# Reworking a Minibinder Against H+-ATPase Subunit F/Vma7

The target is H+-ATPase subunit F/Vma7 from Intrasporangiaceae.

Target sequence: MAVAASHQVVAIGSEAEVAGFVLAGVRVVSAATASGTRQTWDELPAEVAVVVLTPQAAADLGDARWSPRAPLSVVLPTSGPPDPLPGPGEEGAGG

Starting binder: SISEVKAEYEEMARELERQAKRKGLSEDDMKLIRRLVKAIEKAVKKGKFSKSGFIEVFAEALA

Modelled complex:
Amino acid sequence: MAVAASHQVVAIGSEAEVAGFVLAGVRVVSAATASGTRQTWDELPAEVAVVVLTPQAAADLGDARWSPRAPLSVVLPTSGPPDPLPGPGEEGAGG
Amino acid sequence: SISEVKAEYEEMARELERQAKRKGLSEDDMKLIRRLVKAIEKAVKKGKFSKSGFIEVFAEALA
């Protein structure tokens, strides 16, 4: 798959939540803390047009997302549909 | 819930269009935004609300 490695799109959040975006050709930066997230955001290259944020990363950024110079950003849905896990239990299957 | 995730996808598409209009993006960035909006709308129609479905939205837009 030819991927736009031009870094138009960056995903920020925990490794577990964002690592899969590498398969779509999205540049991934994992951040585990609010300060790490804010630093990553502040250091984004100017060519980045869209940032995918985990819900935690979006919360950590707060008003910075809406700065006039900020790139566009979207928030990764917390989870998909609450089903169907193979079993009826679940360990995070709840929405 | 499914309805909440659907609403999130729909809001995402609306927000992308709104901000793109305001920012005066380059042709390449506008093309990306339009592709993302189309891919989001397709995902909503197909009910693809899983995390892998969301990743596919970006894979399609960047292909």
């Amino acid at each position: 798959m030819a991927v736009a490695a031009s870094h138009q799109v960056v995903a920020i959040g925990s490794e577990a939540e964002v690592a899969g975006f590498v398969l779509a050709g999205v540049r991934v930066v994992s951040a585990a803390t609010a300060s790490g997230t804010r630093q990553t955001w502040d250091e984004l290259p100017a060519e980045v047009a869209v940032v995918v944020l985990t819900p935690q990363a979006a919360a950590d950024l707060g008003d910075a997302r809406w700065s006039p110079r900020a790139p566009l950003s979207v928030v990764l849905p917390t989870s998909g549909p609450p089903d169907p896990l193979p079993g009826p239990g679940e360990e995070g299957a709840g929405g | 819930s499914i309805s909440e995730v659907k609403a999130e996808y729909e809001e995402m598409a609306r927000e992308l269009e709104r901000q793109a209009k305001r920012k005066g993006l380059s042709e390449d960035d506008m093309k990306l935004i339009r592709r993302l909006v189309k891919a989001i709308e397709k995902a909503v129609k197909k009910g693809k609300f899983s995390k892998s479905g969301f990743i596919e939205v970006f894979a399609e837009a960047l292909a």

Every structure and every change in binding described here is predicted by computation, not measured.

## Trial 1: E8->D, F54->Q and L62->R

The starting binder is the first current lead. Its E8, on helix 1, comes only lightly near the target's P77 and T78. On helix 3, F54 lies against the target's F21, L76 and P77, and L62 against V9. The replacements shorten one acid and make two nonpolar residues polar or charged.

The E8->D, F54->Q, L62->R variant of the binder is predicted to lose a great deal of affinity, so the lead stands. D8 reaches P77, but Q54 now sits by the target's E17, R62 only grazes A24, and the whole binder shifts. Probably the nonpolar patch is poorly served by a polar and a charged side chain, though the trial cannot separate the two.

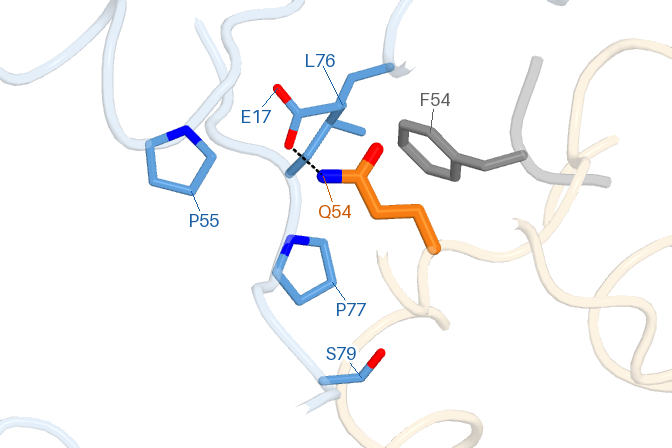
Close-up of F54->Q with the target's E17, P55, L76, P77 and S79; the old side chain is gray, the new one orange and the target's residues blue. Here and below, any dashes link polar atoms that lie close in one sampled model; the discussion ignores those that don't recur across predictions.

## Trial 2: E4->R, E8->Q and S50->G

E4, near the start of helix 1, has no steady contact with the target. E8 is still only near P77 and T78, and S50, in the loop before helix 3, brushes P81.

For the E4->R, E8->Q, S50->G variant, we'd expect binding to be stronger than the current lead's, and it becomes the new lead. Q8 now rests against the target's P77, R4 comes near S79, and G50 touches nothing steadily. L16 gives up its contact with L72. A neutral glutamine may suit the proline better than a charged glutamate, but the gain belongs to the three replacements together.

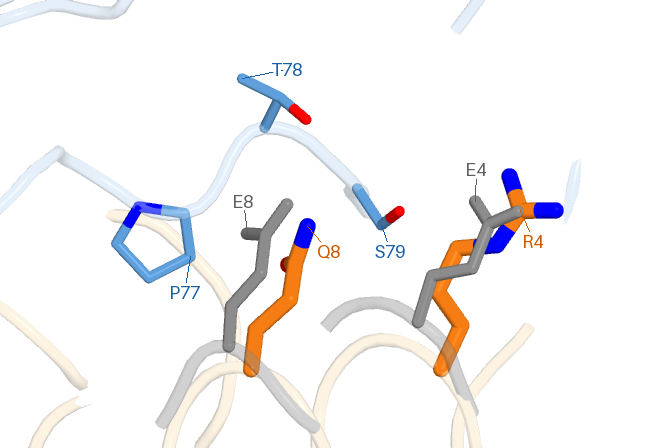
Close-up of E8->Q and E4->R with the target's P77, T78 and S79.

## Trial 3: M12->F, E15->Q and I55->L

On helix 1, M12 lies against the target's V74 and P77, while E15 passes close to W66. On helix 3, I55 covers G20 and F21.

For binding to the target, M12->F, E15->Q and I55->L are together predicted to be strongly detrimental, and the lead is unchanged. F12 keeps V74 but loses P77, Q15 is merely near S73, and L55 has the same neighbors as I55. Elsewhere, Q19 loses its hydrogen bond to the backbone of S73. A bulky, stiff ring may fit less well here than flexible methionine.

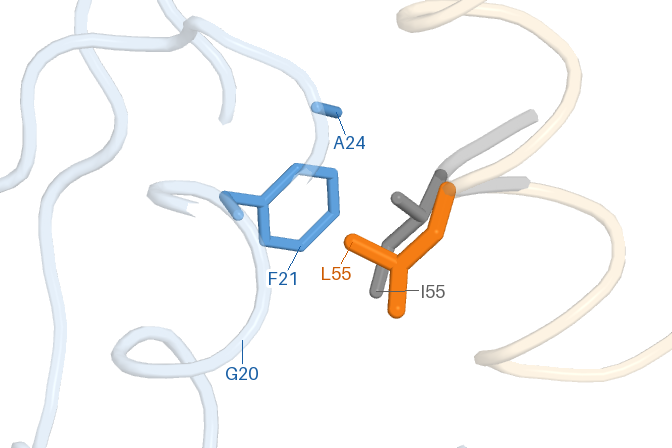
Close-up of I55->L with the target's G20, F21 and A24.

## Trial 4: Q8->R, L16->V and L32->T

The binder's Q8 rests on the target's P77. L16, also on helix 1, meets V74, and L32, on helix 2, covers the target's own Q8.

The Q8->R, L16->V, L32->T variant of the binder is predicted to lose much of its affinity, and it is set aside. R8 leaves P77 and only approaches D83. V16 trades V74 for L72, and T32 stays on the target's Q8, adding a hydrogen bond. K23 gains P71, but the backbone hydrogen bond from D28 to the target's Q8 disappears. The smaller valine and threonine probably bury less nonpolar surface.

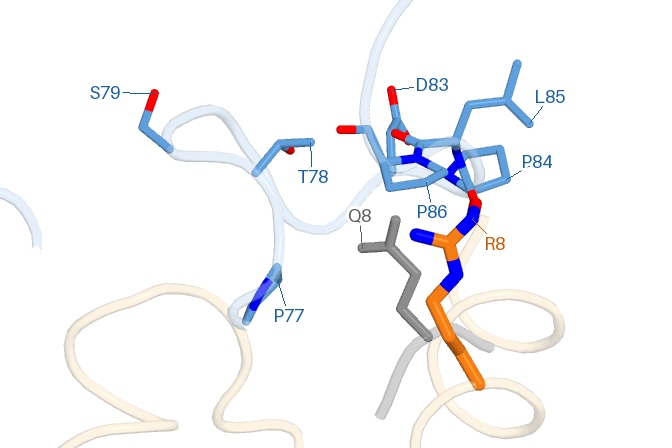
Close-up of Q8->R with the target's P77, T78, S79, D83, P84, L85 and P86.

## Trial 5: V5->L, L25->I and F58->D

V5, on helix 1, skims the target's S79, and L25, in the loop between helices 1 and 2, skims L72. F58, on helix 3, is far more engaged, lying among V9, F21, V26 and V52.

For the V5->L, L25->I, F58->D variant, we'd expect binding to be weaker than the current lead's, which stays in place. D58 is left with only slight contact to L23 and A24, L5 is near T78 and S79, and I25 has no steady contact. The binder shifts: M12 and L16 find new nonpolar neighbors, but Q19 and D28 lose hydrogen bonds and I33 loses L72. A negative charge is likely a poor replacement for an aromatic ring in so nonpolar a setting.

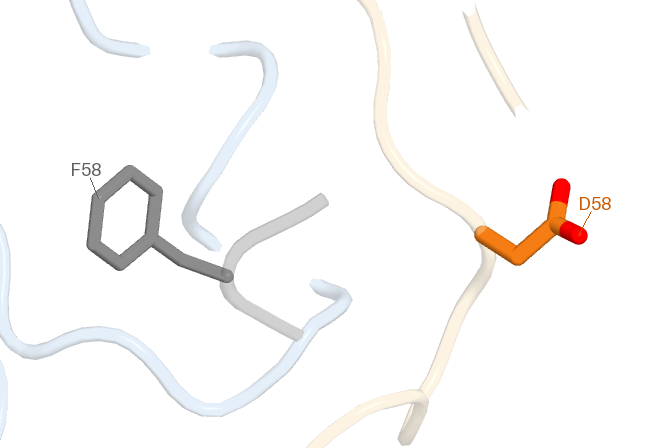
Close-up of F58->D, with no target residue close enough to be drawn.

## Trial 6: R4->L, Y9->F and E15->Q

All three positions are on helix 1. R4 is near the target's S79, Y9 lies against P77, and E15 is close to W66.

For binding to the target, R4->L, Y9->F and E15->Q are together predicted to be detrimental, so the lead holds. L4 has no steady contact, F9 touches P77 only lightly, and Q15 hovers near R65 and S73. Meanwhile L16 gains L72, F54 gains V74 and F58 gains V50. Those gains do not account for the result. One possible cost is the loss of glutamate's negative charge close to positively charged R65.

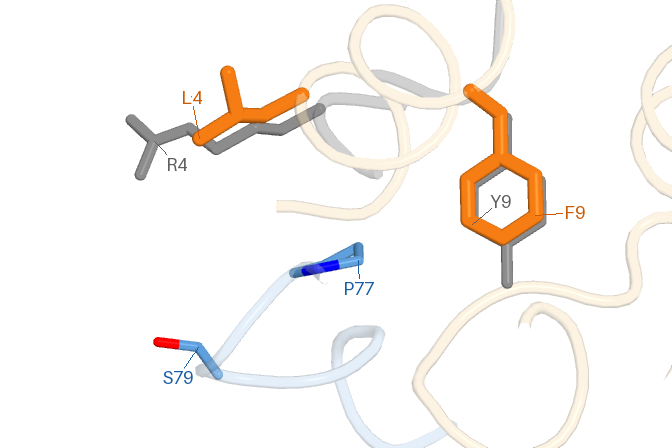
Close-up of Y9->F and R4->L with the target's P77 and S79.

## Trial 7: V5->L, A43->S and F54->N

V5 skims the target's S79. A43, on helix 2, touches nothing on the target, and F54 lies against F21, L76 and P77.

The V5->L, A43->S, F54->N variant of the binder is predicted to gain affinity and becomes the current lead. L5 comes near P77, T78 and S79, and S43 still has no contact. N54 keeps F21 and L76 but gives up P77, and I55 loses F21. With contacts lost as well as gained, the interface does not explain the improvement. It does show that position 54 can carry a polar residue in a favorable combination.

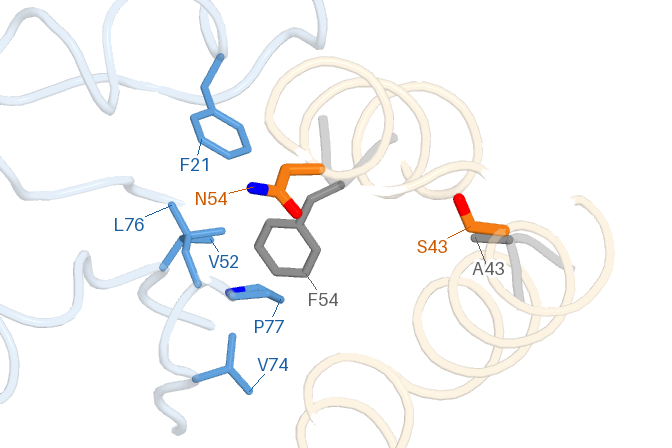
Close-up of F54->N and A43->S with the target's F21, V52, V74, L76 and P77.

## Trial 8: E15->S, L25->V and K48->R

In this lead, E15 is close to the target's W66 and S73, and L25 rests on L72. K48, in the loop before helix 3, has no contact.

For the E15->S, L25->V, K48->R variant, we'd expect binding to be weaker than the current lead's, and the lead remains. S15 touches nothing, V25 only skims L72, and R48 is still free. As the binder shifts, Y9 and M12 gain L76 and M12 gains V75. In exchange, M12 loses P77, and Q8 and Q19 lose their hydrogen bonds to the backbones of T78 and S73. Small serine may simply be too short to replace glutamate.

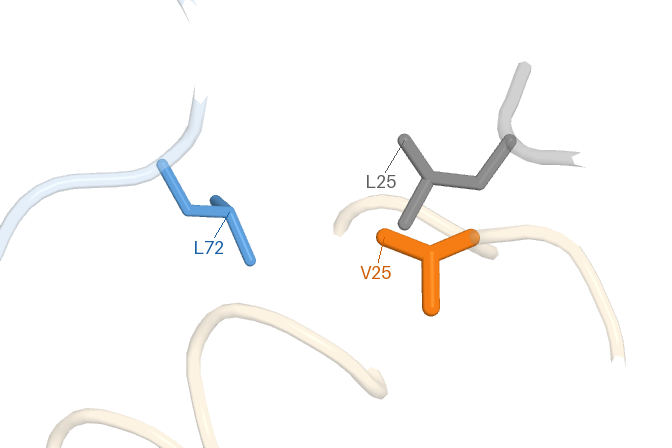
Close-up of L25->V with the target's L72.

## Trial 9: Q19->N, D28->E and L62->F

Q19, on helix 1, lies against the target's W66 and L72 and hydrogen-bonds to the backbone of S73. D28, on helix 2, makes a backbone hydrogen bond to the target's Q8. L62, near the end of helix 3, covers S6 and V9.

For binding to the target, Q19->N, D28->E and L62->F are together predicted to be strongly detrimental, and the lead is kept. N19 retains only L72, E28 is near Q8 without the hydrogen bond, and F62 exchanges S6 for V26. A new salt bridge from E15 to R65 does not rescue the variant. Asparagine, shorter than glutamine, may not reach what Q19 reached.

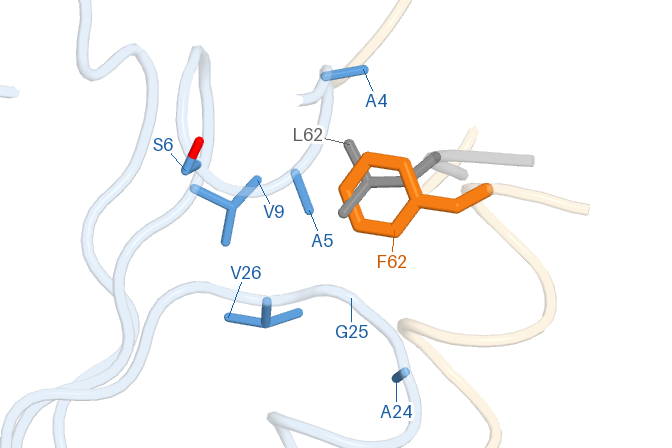
Close-up of L62->F with the target's A4, A5, S6, V9, A24, G25 and V26.

## Trial 10: L5->W, Y9->H and M12->K

These three lie along helix 1. L5 is near the target's P77, T78 and S79, Y9 rests on P77, and M12 spans V74 and P77.

The L5->W, Y9->H, M12->K variant of the binder is predicted to lose much of its affinity, leaving the lead as it was. The model settles on no reliable placement, so the new contacts cannot be read. Lysine's charge is a plausible problem beside V74 and P77, but the other replacements may contribute.

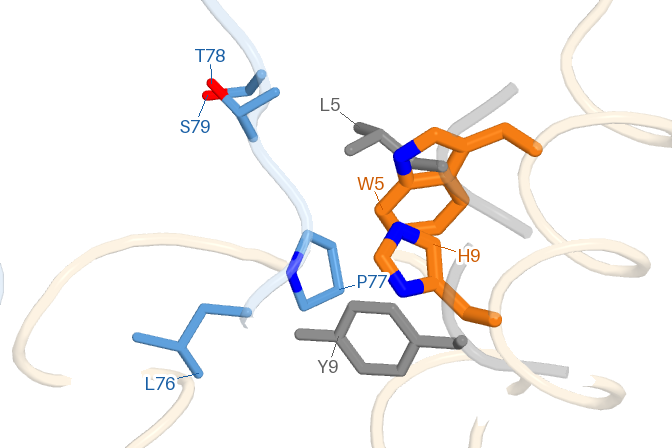
Close-up of L5->W and Y9->H, laid onto the earlier design's pose, with the target's L76, P77, T78 and S79.

## Trial 11: L25->V, L36->I and V57->I

L25 rests on the target's L72, and L36, on helix 2, on V50. V57, on helix 3, has no steady contact with the target.

For the L25->V, L36->I, V57->I variant, we'd expect binding to be stronger than the current lead's, and it takes over as lead. V25 and I36 keep their partners, I57 remains without one, and L16 gains L72. All three replacements stay nonpolar, which probably helps preserve the interface. The contacts give little further explanation.

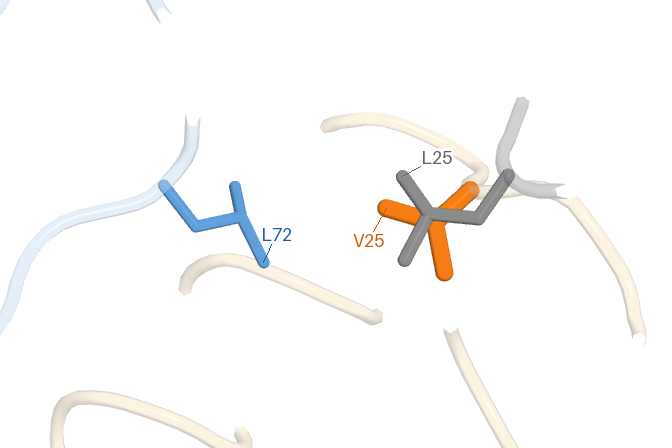
Close-up of L25->V with the target's L72.

## Trial 12: I2->R, M30->R and K48->R

In the current lead, none of these residues has steady contact with the target: I2 begins helix 1, M30 is on helix 2, and K48 is in the loop before helix 3.

For binding to the target, I2->R, M30->R and K48->R are together predicted to be strongly detrimental, so the lead stays. The arginines touch nothing steadily either, yet K23 loses both its hydrogen bond to the backbone of A70 and its contact with L72. The contacts do not show why such distant changes have this effect.

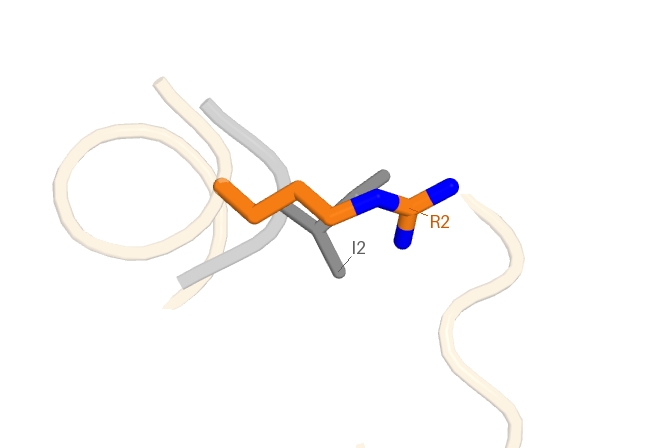
Close-up of I2->R, with no target residue close enough to be drawn.

## Trial 13: K23->A, L32->M and K51->Q

K23, toward the end of helix 1, hydrogen-bonds to the backbone of the target's A70 and lies along L72. L32 covers the target's Q8, and K51, on helix 3, hydrogen-bonds to the backbone of A16.

The K23->A, L32->M, K51->Q variant of the binder is predicted to lose much of its affinity, and the lead is retained. No dependable placement emerges to show new contacts. Alanine's side chain cannot hydrogen-bond, so losing K23 is one likely cost among three changes.

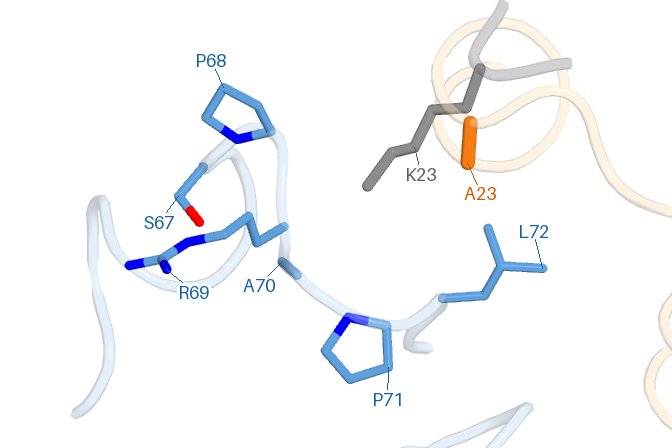
Close-up of K23->A with the target's S67, P68, R69, A70, P71 and L72.

## Trial 14: Q19->I, A20->L and F58->H

Q19 again touches W66 and L72 and hydrogen-bonds to the backbone of S73. Its neighbor A20 skims L72, and F58 lies among V9, F21, V26 and V52.

For the Q19->I, A20->L, F58->H variant, we'd expect binding to be far weaker than the current lead's, which carries on. The predicted placement is again too uncertain to interpret. Isoleucine's side chain cannot replace glutamine's hydrogen bond, and histidine is more polar than phenylalanine; either could matter.

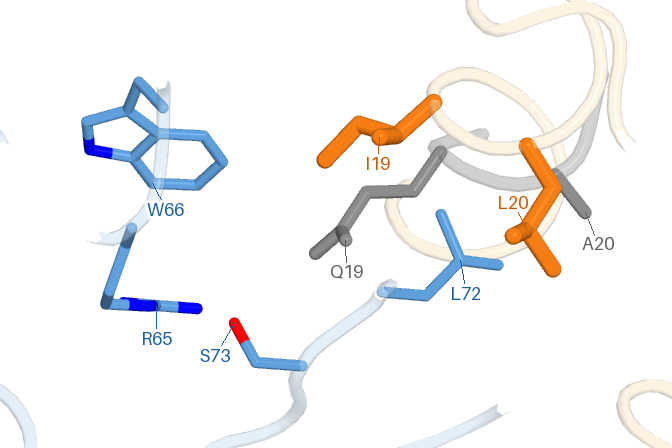
Close-up of Q19->I and A20->L, laid onto the earlier design's pose, with the target's R65, W66, L72 and S73.

## Trial 15: M12->Y, L32->S and K51->L

M12 spans the target's V74 and P77, L32 covers Q8, and K51 hydrogen-bonds to the backbone of A16.

For binding to the target, M12->Y, L32->S and K51->L are together predicted to be strongly detrimental, and the lead does not change. With no trustworthy placement, the new contacts stay unknown. Leucine's side chain cannot make the hydrogen bond that lysine made, which may be part of the loss.

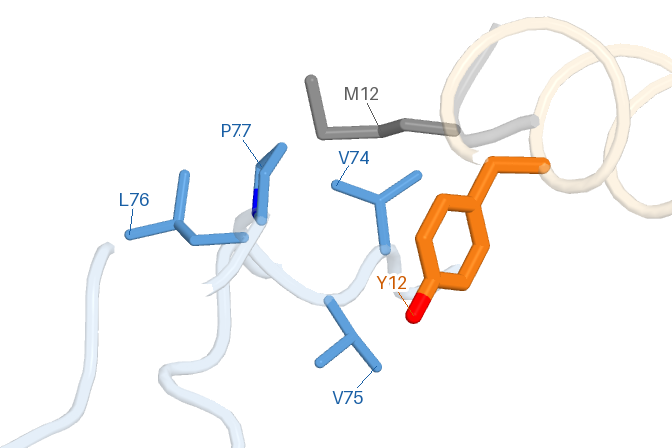
Close-up of M12->Y, laid onto the earlier design's pose, with the target's V74, V75, L76 and P77.

## Trial 16: L32->A, F58->L and L62->Q

L32 covers the target's Q8. F58 touches V9, F21, V26 and V52, and L62 lies against S6, V9 and V26.

The L32->A, F58->L, L62->Q variant of the binder is predicted to lose much of its affinity, and it is not carried forward. A32 still meets Q8, but L58 has no steady contact and Q62 moves to A2. The binder shifts; I33 and I36 gain nonpolar neighbors, while Q8, M12 and L16 each lose a contact. Leucine probably cannot fill the space of phenylalanine's larger ring.

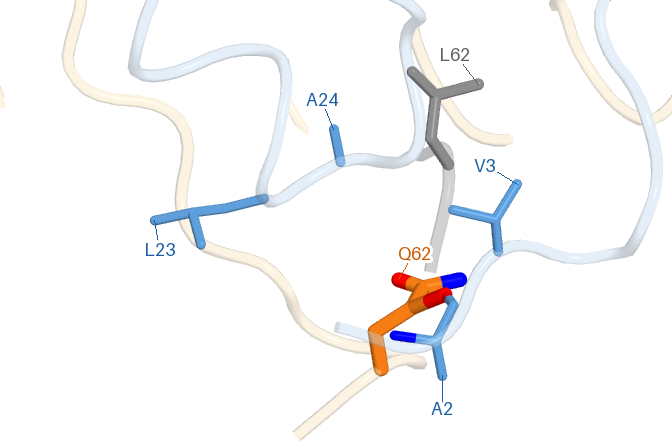
Close-up of L62->Q with the target's A2, V3, L23 and A24.

## What This Target Wants from a Binder

The best design overall is the lead from trial 11, with predicted binding far stronger than the starting binder's.

Final binder: SISRLKAQYEEMARELERQAKRKGVSEDDMKLIRRIVKAIEKSVKKGKFGKSGNIEIFAEALA

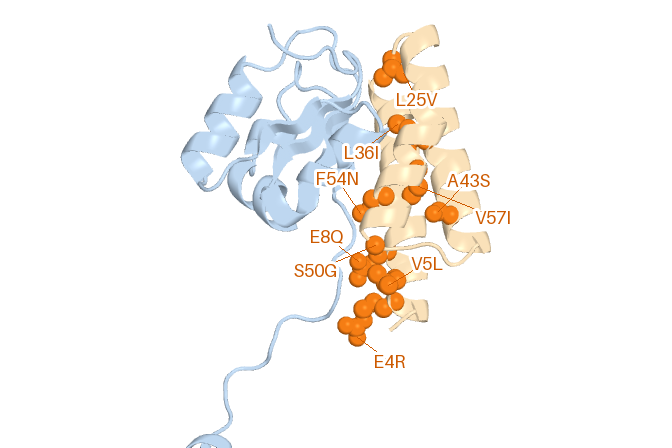
The whole final complex, with the target pale blue, the binder pale orange and the side chains that differ from the start shown as orange spheres.

Every trial combines three replacements, so these lessons describe what the predictions favor, not proven single effects.

The predictions favor a nonpolar core. F58 sits at its center, among V9, F21, V26 and V52, and the variants with aspartate, histidine or leucine there all fare worse. L62 beside it, M12 against V74 and P77, and L32 over the target's Q8 also look best left alone. Valine at 25 and isoleucine at 36 are compatible with the best design, although valine at 25 also appears in a weaker one.

Around that core, particular polar side chains seem useful. Q19, K23 and K51 hydrogen-bond to the target's backbone at S73, A70 and A16, and every variant that replaces one of them is predicted to be much weaker. At position 8, neutral glutamine is favored beside P77, and E15 is worth keeping near R65. Position 54 is subtler: asparagine appears in an improved design, glutamine in a much weaker one.

What to avoid, then, is charge or lost bulk in the nonpolar core, and side chains that cannot replace the hydrogen bonds at its edge. Residues without contacts also deserve care, since trial 12 is predicted to fail without changing a single direct contact residue.